# Engineering a nanobody against the tautomerase PptA

The nanobody in this study covered a surface of PptA, a tautomerase from Gammaproteobacteria, where two loop segments lay beside a helical stretch. The patch mixed aromatic rings and prolines with acidic and other polar side chains.

Target sequence: MPHISIKHFPAELTQQERKDLSDVISSSIQSALQCSEDVISISMEEVAPESWTADVYQPEIAAKRQYLIKQPNY

Starting nanobody: EVQLVESGGGLVQPGRSLTLSCAASGFTVSTDWTGWYRQAPGKQRELVAAIEGDSTSYADSVKGRFTISRDNAKNSIYLQMNSLRPEDTALYYCAAFLPSNPETFYWGQGTQVTVSS

Predicted starting complex, target first:
Amino acid sequence: MPHISIKHFPAELTQQERKDLSDVISSSIQSALQCSEDVISISMEEVAPESWTADVYQPEIAAKRQYLIKQPNY
Amino acid sequence: EVQLVESGGGLVQPGRSLTLSCAASGFTVSTDWTGWYRQAPGKQRELVAAIEGDSTSYADSVKGRFTISRDNAKNSIYLQMNSLRPEDTALYYCAAFLPSNPETFYWGQGTQVTVSS
């Protein structure tokens, strides 16, 4: 029953680009966790750059380094 | 010391154009996120244009009229503002997100743009 939360700086994606992204992520998660596509949820949320450190970096990256499967170069 | 210094603001008539400039020092503009915000009196500051690497984005209210660009040789970011409207009147700020720096997010001091007949 995985949920994927994508937080990113403001960016413009078309509906097709969002669909293509969701298809690739869903397929990868389905293979990795051996789950049905039906139980996968994906959200995309814009985060203001001036809020990134407080709202994303500290609570989800710095505080959770032991859970990261891919680290940023910053 | 990171600094962002805006220039190019002024009083212009509706329908005219302005170019805003932002001179950066204390870091090299290259692929990091940079953007232009504006704040009208009594309103919240809003992001109007941004560039990160080769990617640009715009607020709906300025799309097709404003263009952000970067000149790495001059270490500067620009905002070309065309077809200006009275509602574009605001204090315009340059900003940068530098994830490896202690404060990470940096503001300029702003340049005033006034669109009025």
């Amino acid at each position: 029953m995985p949920h994927i939360s994508i937080k990113h700086f403001p960016a413009e994606l078309t509906q097709q680009e969002r669909k293509d992204l969701s298809d690739v992520i869903s397929s990868s998660i389905q293979s990795a966790l051996q789950c049905s596509e039906d139980v996968i949820s994906i959200s995309m949320e814009e985060v203001a750059p001036e809020s990134w450190t407080a709202d994303v970096y500290q609570p989800e990256i710095a505080a959770k380094r032991q859970y990261l499967i891919k680290q940023p170069n910053y | 010391e990171v600094q962002l210094v805006e220039s190019g603001g002024g009083l212009v008539q509706p329908g005219r154009s302005l170019t805003l400039s932002c001179a950066a020092s204390g870091f090299t503009v290259s692929t990091d996120w940079t953007g232009w915000y504006r704040q009208a009196p009594g309103k919240q500051r809003e992001l109007v244009a941004a560039i990160e690497g080769d990617s640009t984005s715009y607020a709906d209210s300025v799309k097709g009229r404003f263009t952000i660009s970067r000149d790495n040789a001059k270490n500067s970011i620009y905002l070309q503002m065309n077809s200006l409207r009275p509602e574009d009147t605001a204090l315009y700020y340059c900003a940068a997100f530098l994830p490896s720096n202690p404060e990470t997010f940096y503001w300029g001091q702003g340049t005033q743009v006034t669109v009025s007949s």

Numbering is sequential along each chain and follows no antibody scheme. The loops presented the target's Phe9 to Glu12 and its Tyr74, while the helical stretch supplied Pro49, Glu50, Trp52 and Thr53. All structures and effects were computed rather than measured, by predicting complexes and comparing their interfaces. Each candidate was built on, and judged against, the best design so far, called the baseline.

## T104S and F105K

In the binder's CDR3, Thr104 hydrogen-bonded to target Thr53, and Phe105 lay against target Pro49 and Glu50. The predicted effect of substituting both was strongly negative, and no reliable binding pose emerged. Trading a ring for a flexible, charged lysine may have removed important packing, although the substitutions were not separated.

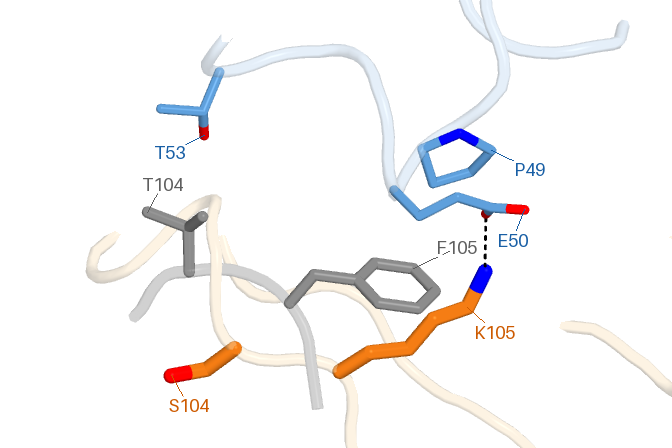
F105K and T104S beside target Pro49, Glu50 and Thr53, with old side chains gray, new ones orange and target residues blue. These views use one predicted model apiece and draw its polar contacts as dashes; the description keeps to bonds found in a majority of the models.

## S57Y

Binder Ser57, in CDR2, only grazed the target's Pro10, Ala11 and Glu12. Tyrosine came out ahead in the prediction and entered the baseline. It packed against the same residues, suggesting that its broad ring covered a loop that serine could scarcely reach.

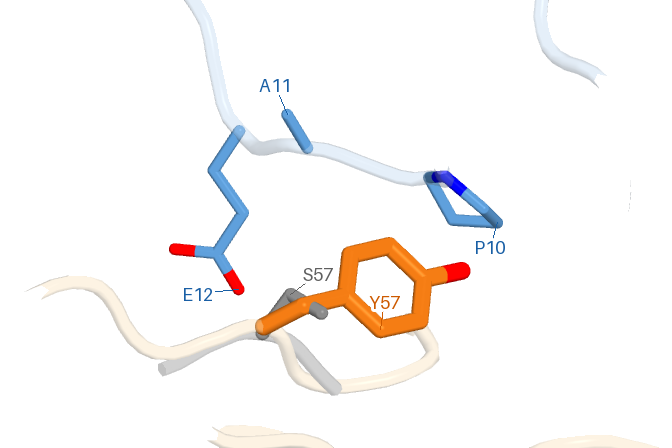
S57Y beside target Pro10, Ala11 and Glu12.

## E52F, S55G, Y57S and P99F

Binder Glu52 brushed target Phe9, Ser55 had no stable partner, Tyr57 covered the target's Pro10 loop, and Pro99 rested on target Tyr74. This candidate fell far behind in the prediction and could not be placed with confidence. Losing the tyrosine probably contributed, but was unlikely to be the whole cause, since the starting design had docked with serine there.

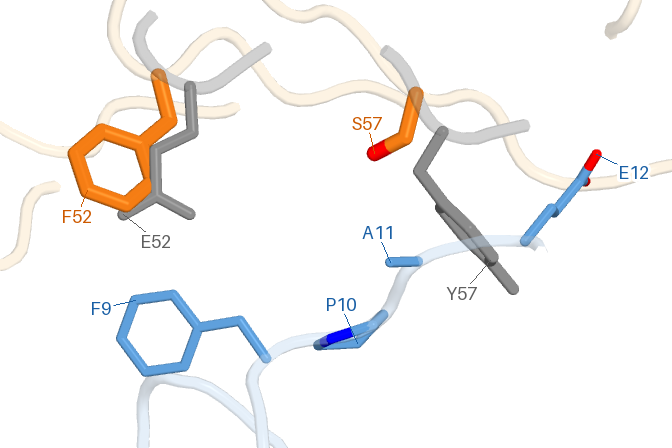
Y57S and E52F with target Phe9, Pro10, Ala11 and Glu12.

## N101R and E103P

Neither Asn101 nor Glu103 in the binder's CDR3 touched the target consistently. With both substituted, the modelled interface improved, giving a new baseline.

Arg101 hydrogen-bonded to the backbone of target Asn73 and leaned on target Tyr74. Pro103 nestled against the target's Thr53, Tyr57 and Tyr74, and its backbone bonded to Thr53, while binder Thr104 lost its bond to that residue. Proline restricts a loop's motion and sits well against aromatic rings, which may have helped, but neither substitution could be credited alone.

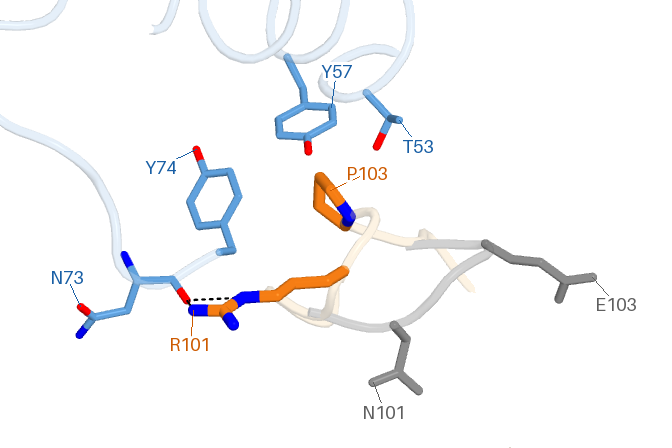
E103P and N101R with target Thr53, Tyr57, Asn73 and Tyr74, the old binder superimposed on the new pose.

## D54G

Binder Asp54, in CDR2, made no lasting contact with the target. Its substitution was predicted to be neutral and was not kept. Glycine found no partner either, consistent with a position outside the interface.

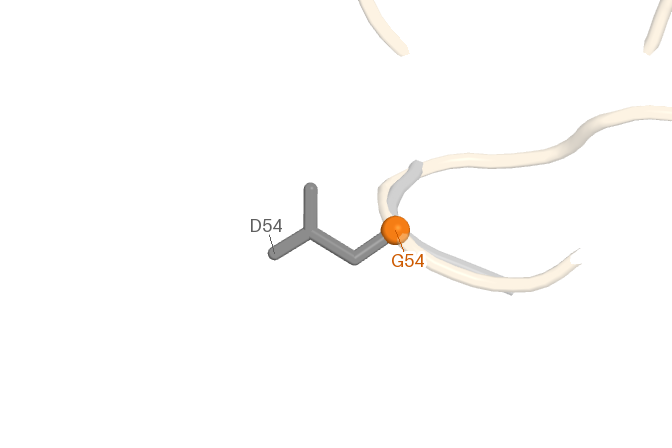
D54G, with no target residue near enough to be drawn.

## Y57R

The binder's Tyr57 lay over target Pro10 and Ala11. Arginine was predicted to be deleterious. It reached both residues, and binder Phe97 gained contact with target Pro49, but binder Leu47, Pro103 and Trp107 lost their packing on target Pro10, Thr53 and Glu50, respectively. The flat ring may have seated the whole nanobody better than a flexible chain did.

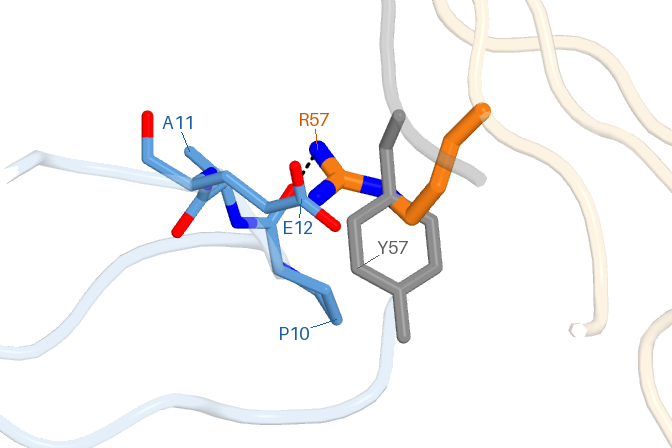
Y57R beside target Pro10, Ala11 and Glu12.

## D32N, E52F, S55R and P99F

Binder Asp32 and Ser55 lacked stable contacts, Glu52 skimmed target Phe9, and Pro99 met target Tyr74. The predicted effect was positive, and all four substitutions were carried forward.

Arg55 hydrogen-bonded to the backbone of target Glu12, and Phe99 packed against Tyr74, whereas Asn32 and Phe52 had no regular target partners. Arginine's reach and the pairing of aromatic rings were both plausible contributors. E52F and P99F had also appeared in a much poorer candidate, a reminder that a group's result is not a verdict on each member.

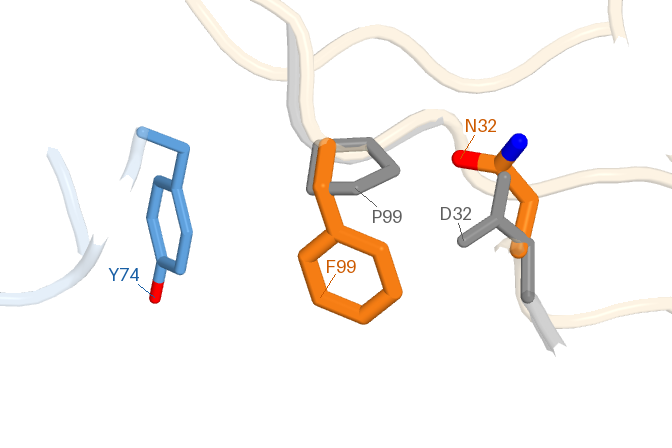
P99F and D32N, with target Tyr74.

## F105W

Binder Phe105 sat against target Pro49 and Glu50. With tryptophan in its place, the modelled interface deteriorated sharply. The new ring kept both partners, but binder Trp107 lost contact with Glu50. The larger indole perhaps fitted the available space poorly; aromatic character alone was evidently insufficient.

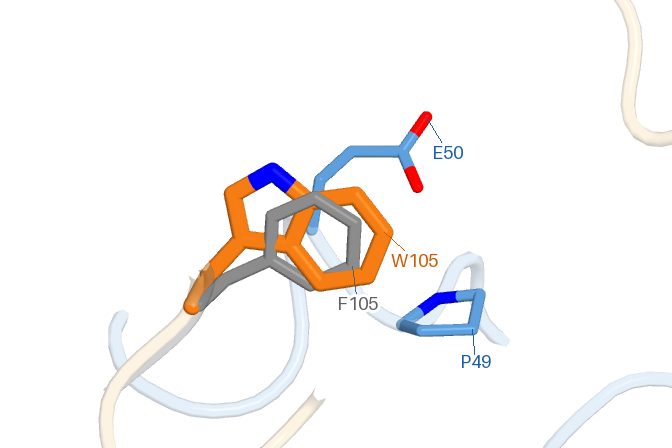
F105W beside target Pro49 and Glu50.

## P103D

Binder Pro103 touched the target's Thr53, Tyr57 and Tyr74 and made a backbone hydrogen bond to Thr53. Aspartate came out far behind in the prediction.

It made only glancing contact with target Thr53 and Gln58. Binder Pro102 took over the hydrogen bond and both tyrosines, while Arg101 lost its hold on target Asn73 and Tyr74. The loop appeared to have shifted, as though this aromatic patch preferred a neighboring proline to a carboxylate.

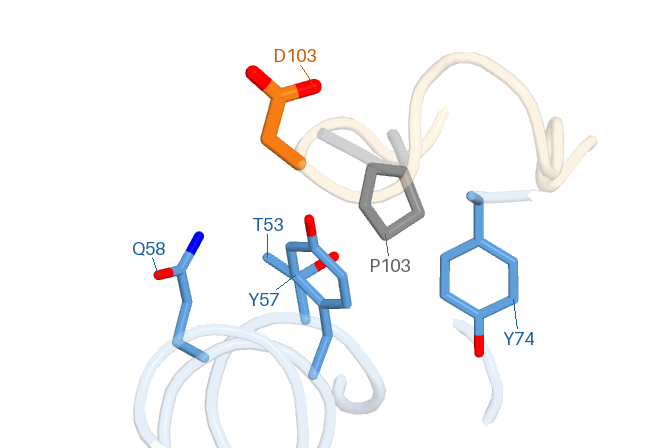
P103D with target Thr53, Tyr57, Gln58 and Tyr74.

## S100M and P103L

Binder Ser100 lightly touched target Tyr74, while Pro103 engaged the target's Thr53, Tyr57 and Tyr74. The pair of substitutions was predicted to be highly deleterious, leaving no dependable pose. Leucine is nonpolar but lacks proline's backbone constraint, so loop shape may have mattered, though methionine could also have been responsible.

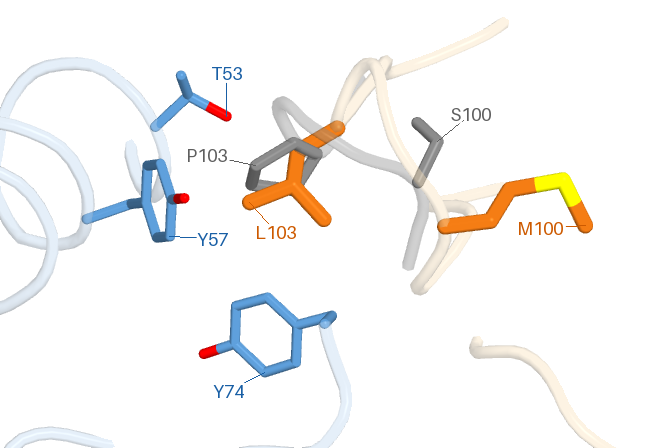
P103L and S100M with target Thr53, Tyr57 and Tyr74.

## R55L and F99S

Binder Arg55 bonded to the backbone of target Glu12, and Phe99 rested on target Tyr74. Substituting them had a negative predicted effect. Leu55 made no persistent contact, while Ser99 still touched Tyr74. The missing hydrogen bond, the smaller packing surface, or both could explain the decline.

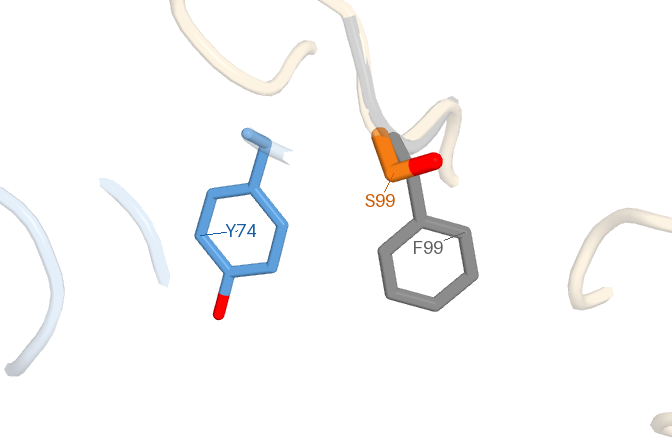
F99S beside target Tyr74.

## Y57T, F99I, P103S and F105R

Binder Tyr57 covered the target's Pro10 loop, Phe99 and Pro103 shared target Tyr74, and Phe105 met target Pro49 and Glu50. The modelled interface deteriorated greatly, and the binder's position became uncertain. Removing four packing rings at once probably cost too much complementarity, with their individual shares unknown.

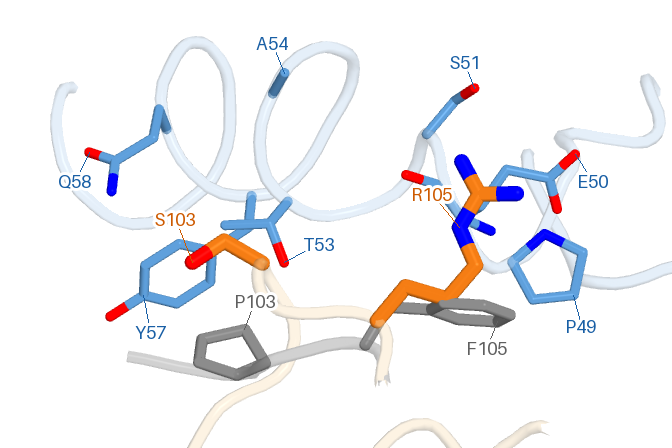
F105R and P103S, overlaid on the earlier pose, near target residues including Pro49, Glu50, Thr53 and Tyr57.

## F97N and P102L

Binder Phe97 packed against target Phe9 and Trp52, whereas Pro102 just reached target Tyr57 and Gln58. The prediction put this candidate far behind, with no convincing pose. A polar amide would be a poor partner for two aromatic rings, making F97N a reasonable but unproven suspect.

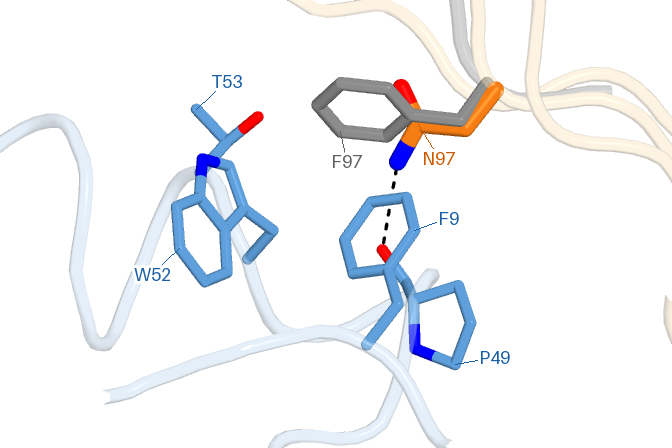
F97N among target Phe9, Pro49, Trp52 and Thr53.

## R101K

Binder Arg101 bonded to the backbone of target Asn73 and lay along target Tyr74. Lysine came out about level in the prediction, so the baseline retained arginine. The packing survived without the hydrogen bond, suggesting that a long, positively charged side chain mattered more than that particular bond.

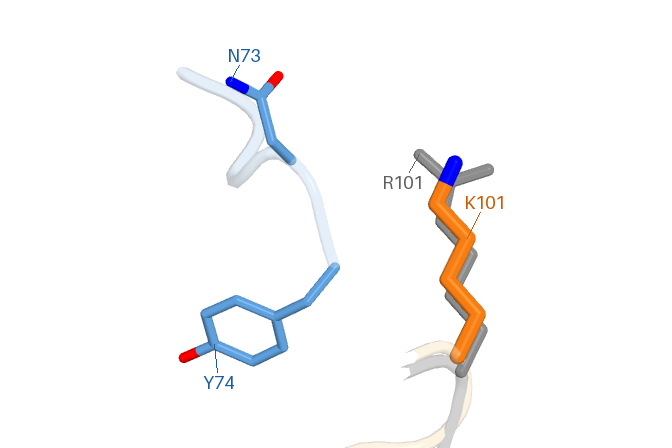
R101K beside target Asn73 and Tyr74.

## F97V

The ring of binder Phe97 contacted target Phe9 and Trp52. Valine was predicted to be deleterious. It touched Phe9 and Pro49 of the target but no longer Trp52. Binder Phe99, Pro102 and Pro103 gained contacts, while packing was lost between Pro103 and target Thr53 and between binder Trp107 and target Glu50. CDR3 seemingly resettled around the smaller residue without fully compensating.

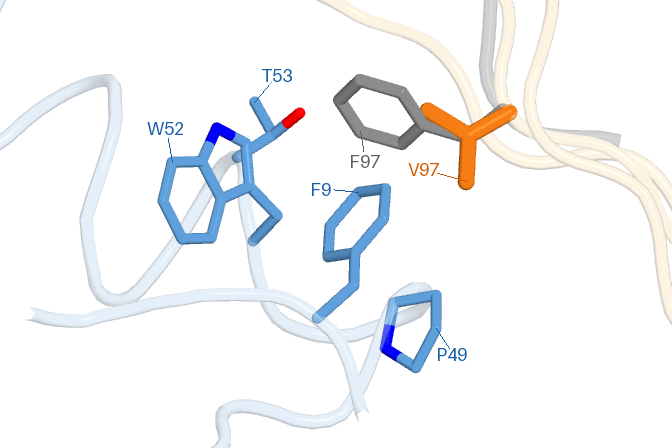
F97V among target Phe9, Pro49, Trp52 and Thr53.

## Y57S, R101E, P102V and P103L

Binder Tyr57 lay on the target's Pro10 loop, Arg101 and Pro103 both met target Tyr74, and Pro102 grazed target Tyr57 and Gln58. The predicted effect was strongly negative, and no trustworthy pose was found. Lost ring packing, a looser CDR3 and charge reversal near an acidic surface could each have contributed.

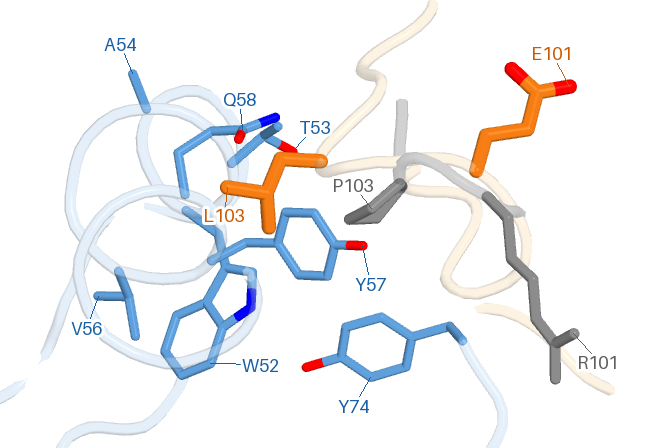
P103L and R101E, overlaid on the earlier pose, near target residues including Trp52, Thr53, Tyr57 and Tyr74.

## F52I, Y57S, F99I and R101N

Binder Phe52 had no consistent partner, Tyr57 spanned target Pro10 to Glu12, and Phe99 and Arg101 met target Tyr74, with the arginine also bonding to target Asn73. The modelled interface deteriorated severely.

Ile99 still reached Tyr74, but Ile52 and Ser57 made no stable contact, and Asn101 merely brushed target Tyr57. Binder Pro102 gained packing on that tyrosine, while Pro103 and Trp107 lost theirs on target Thr53 and Glu50. Weakening the CDR2 and CDR3 contacts together was the likely cause.

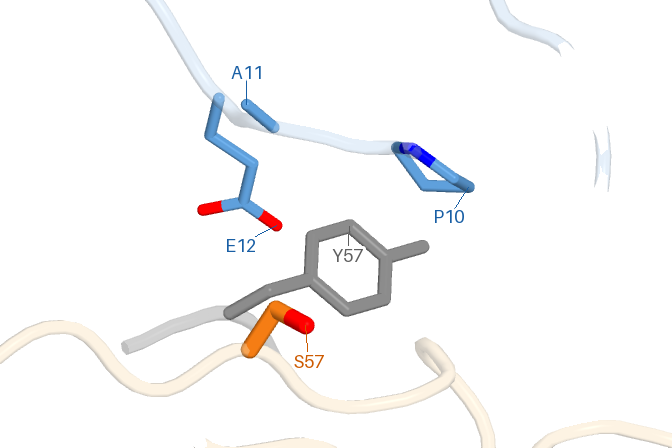
Y57S beside target Pro10, Ala11 and Glu12.

## Y57T, F99R, R101E and P103E

Binder Tyr57 rested on the target's Pro10 loop, while Phe99, Arg101 and Pro103 clustered around target Tyr74. These substitutions were predicted to be highly deleterious, and the complex could not be modelled reliably. Replacing nonpolar rings with charges beside the target's tyrosines probably hurt, although no single cause was isolated.

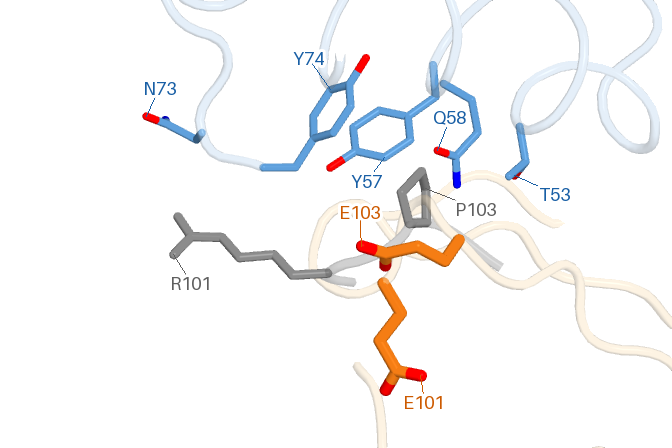
P103E and R101E with target Thr53, Tyr57, Gln58, Asn73 and Tyr74.

## The resulting design

The best design combined D32N, E52F, S55R, S57Y, P99F, N101R and E103P. It came out far ahead of the starting nanobody in the prediction, with moderate confidence in its interface. Whether it really binds is unknown.

Final sequence: EVQLVESGGGLVQPGRSLTLSCAASGFTVSTNWTGWYRQAPGKQRELVAAIFGDRTYYADSVKGRFTISRDNAKNSIYLQMNSLRPEDTALYYCAAFLFSRPPTFYWGQGTQVTVSS

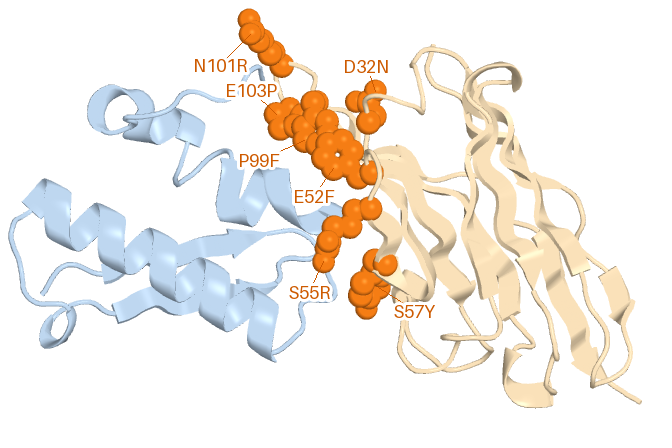
The final complex, with the target pale blue, the binder pale orange and side chains that differ from the start as orange spheres.

## What the predictions favored against PptA

The predictions favored rings of suitable size at four binder positions, each supported by a single substitution: Tyr57 on target Pro10 to Glu12; Phe97 on target Phe9 and Trp52; Pro103 on target Thr53, Tyr57 and Tyr74; and Phe105 on target Pro49 and Glu50. Arginine and lysine served about equally at binder position 101. Binder Arg55, reaching the backbone of target Glu12, and Phe99, against target Tyr74, were supported only in combinations.

Binder Trp33, Tyr37, Leu47 and Trp107 added packing, and Lys63 formed a salt bridge with target Glu12, but none of these was varied.

The changes to avoid, on this computed evidence, were replacing the binder's Tyr57 with serine or arginine, shrinking Phe97, enlarging Phe105 to tryptophan and giving up the proline at position 103.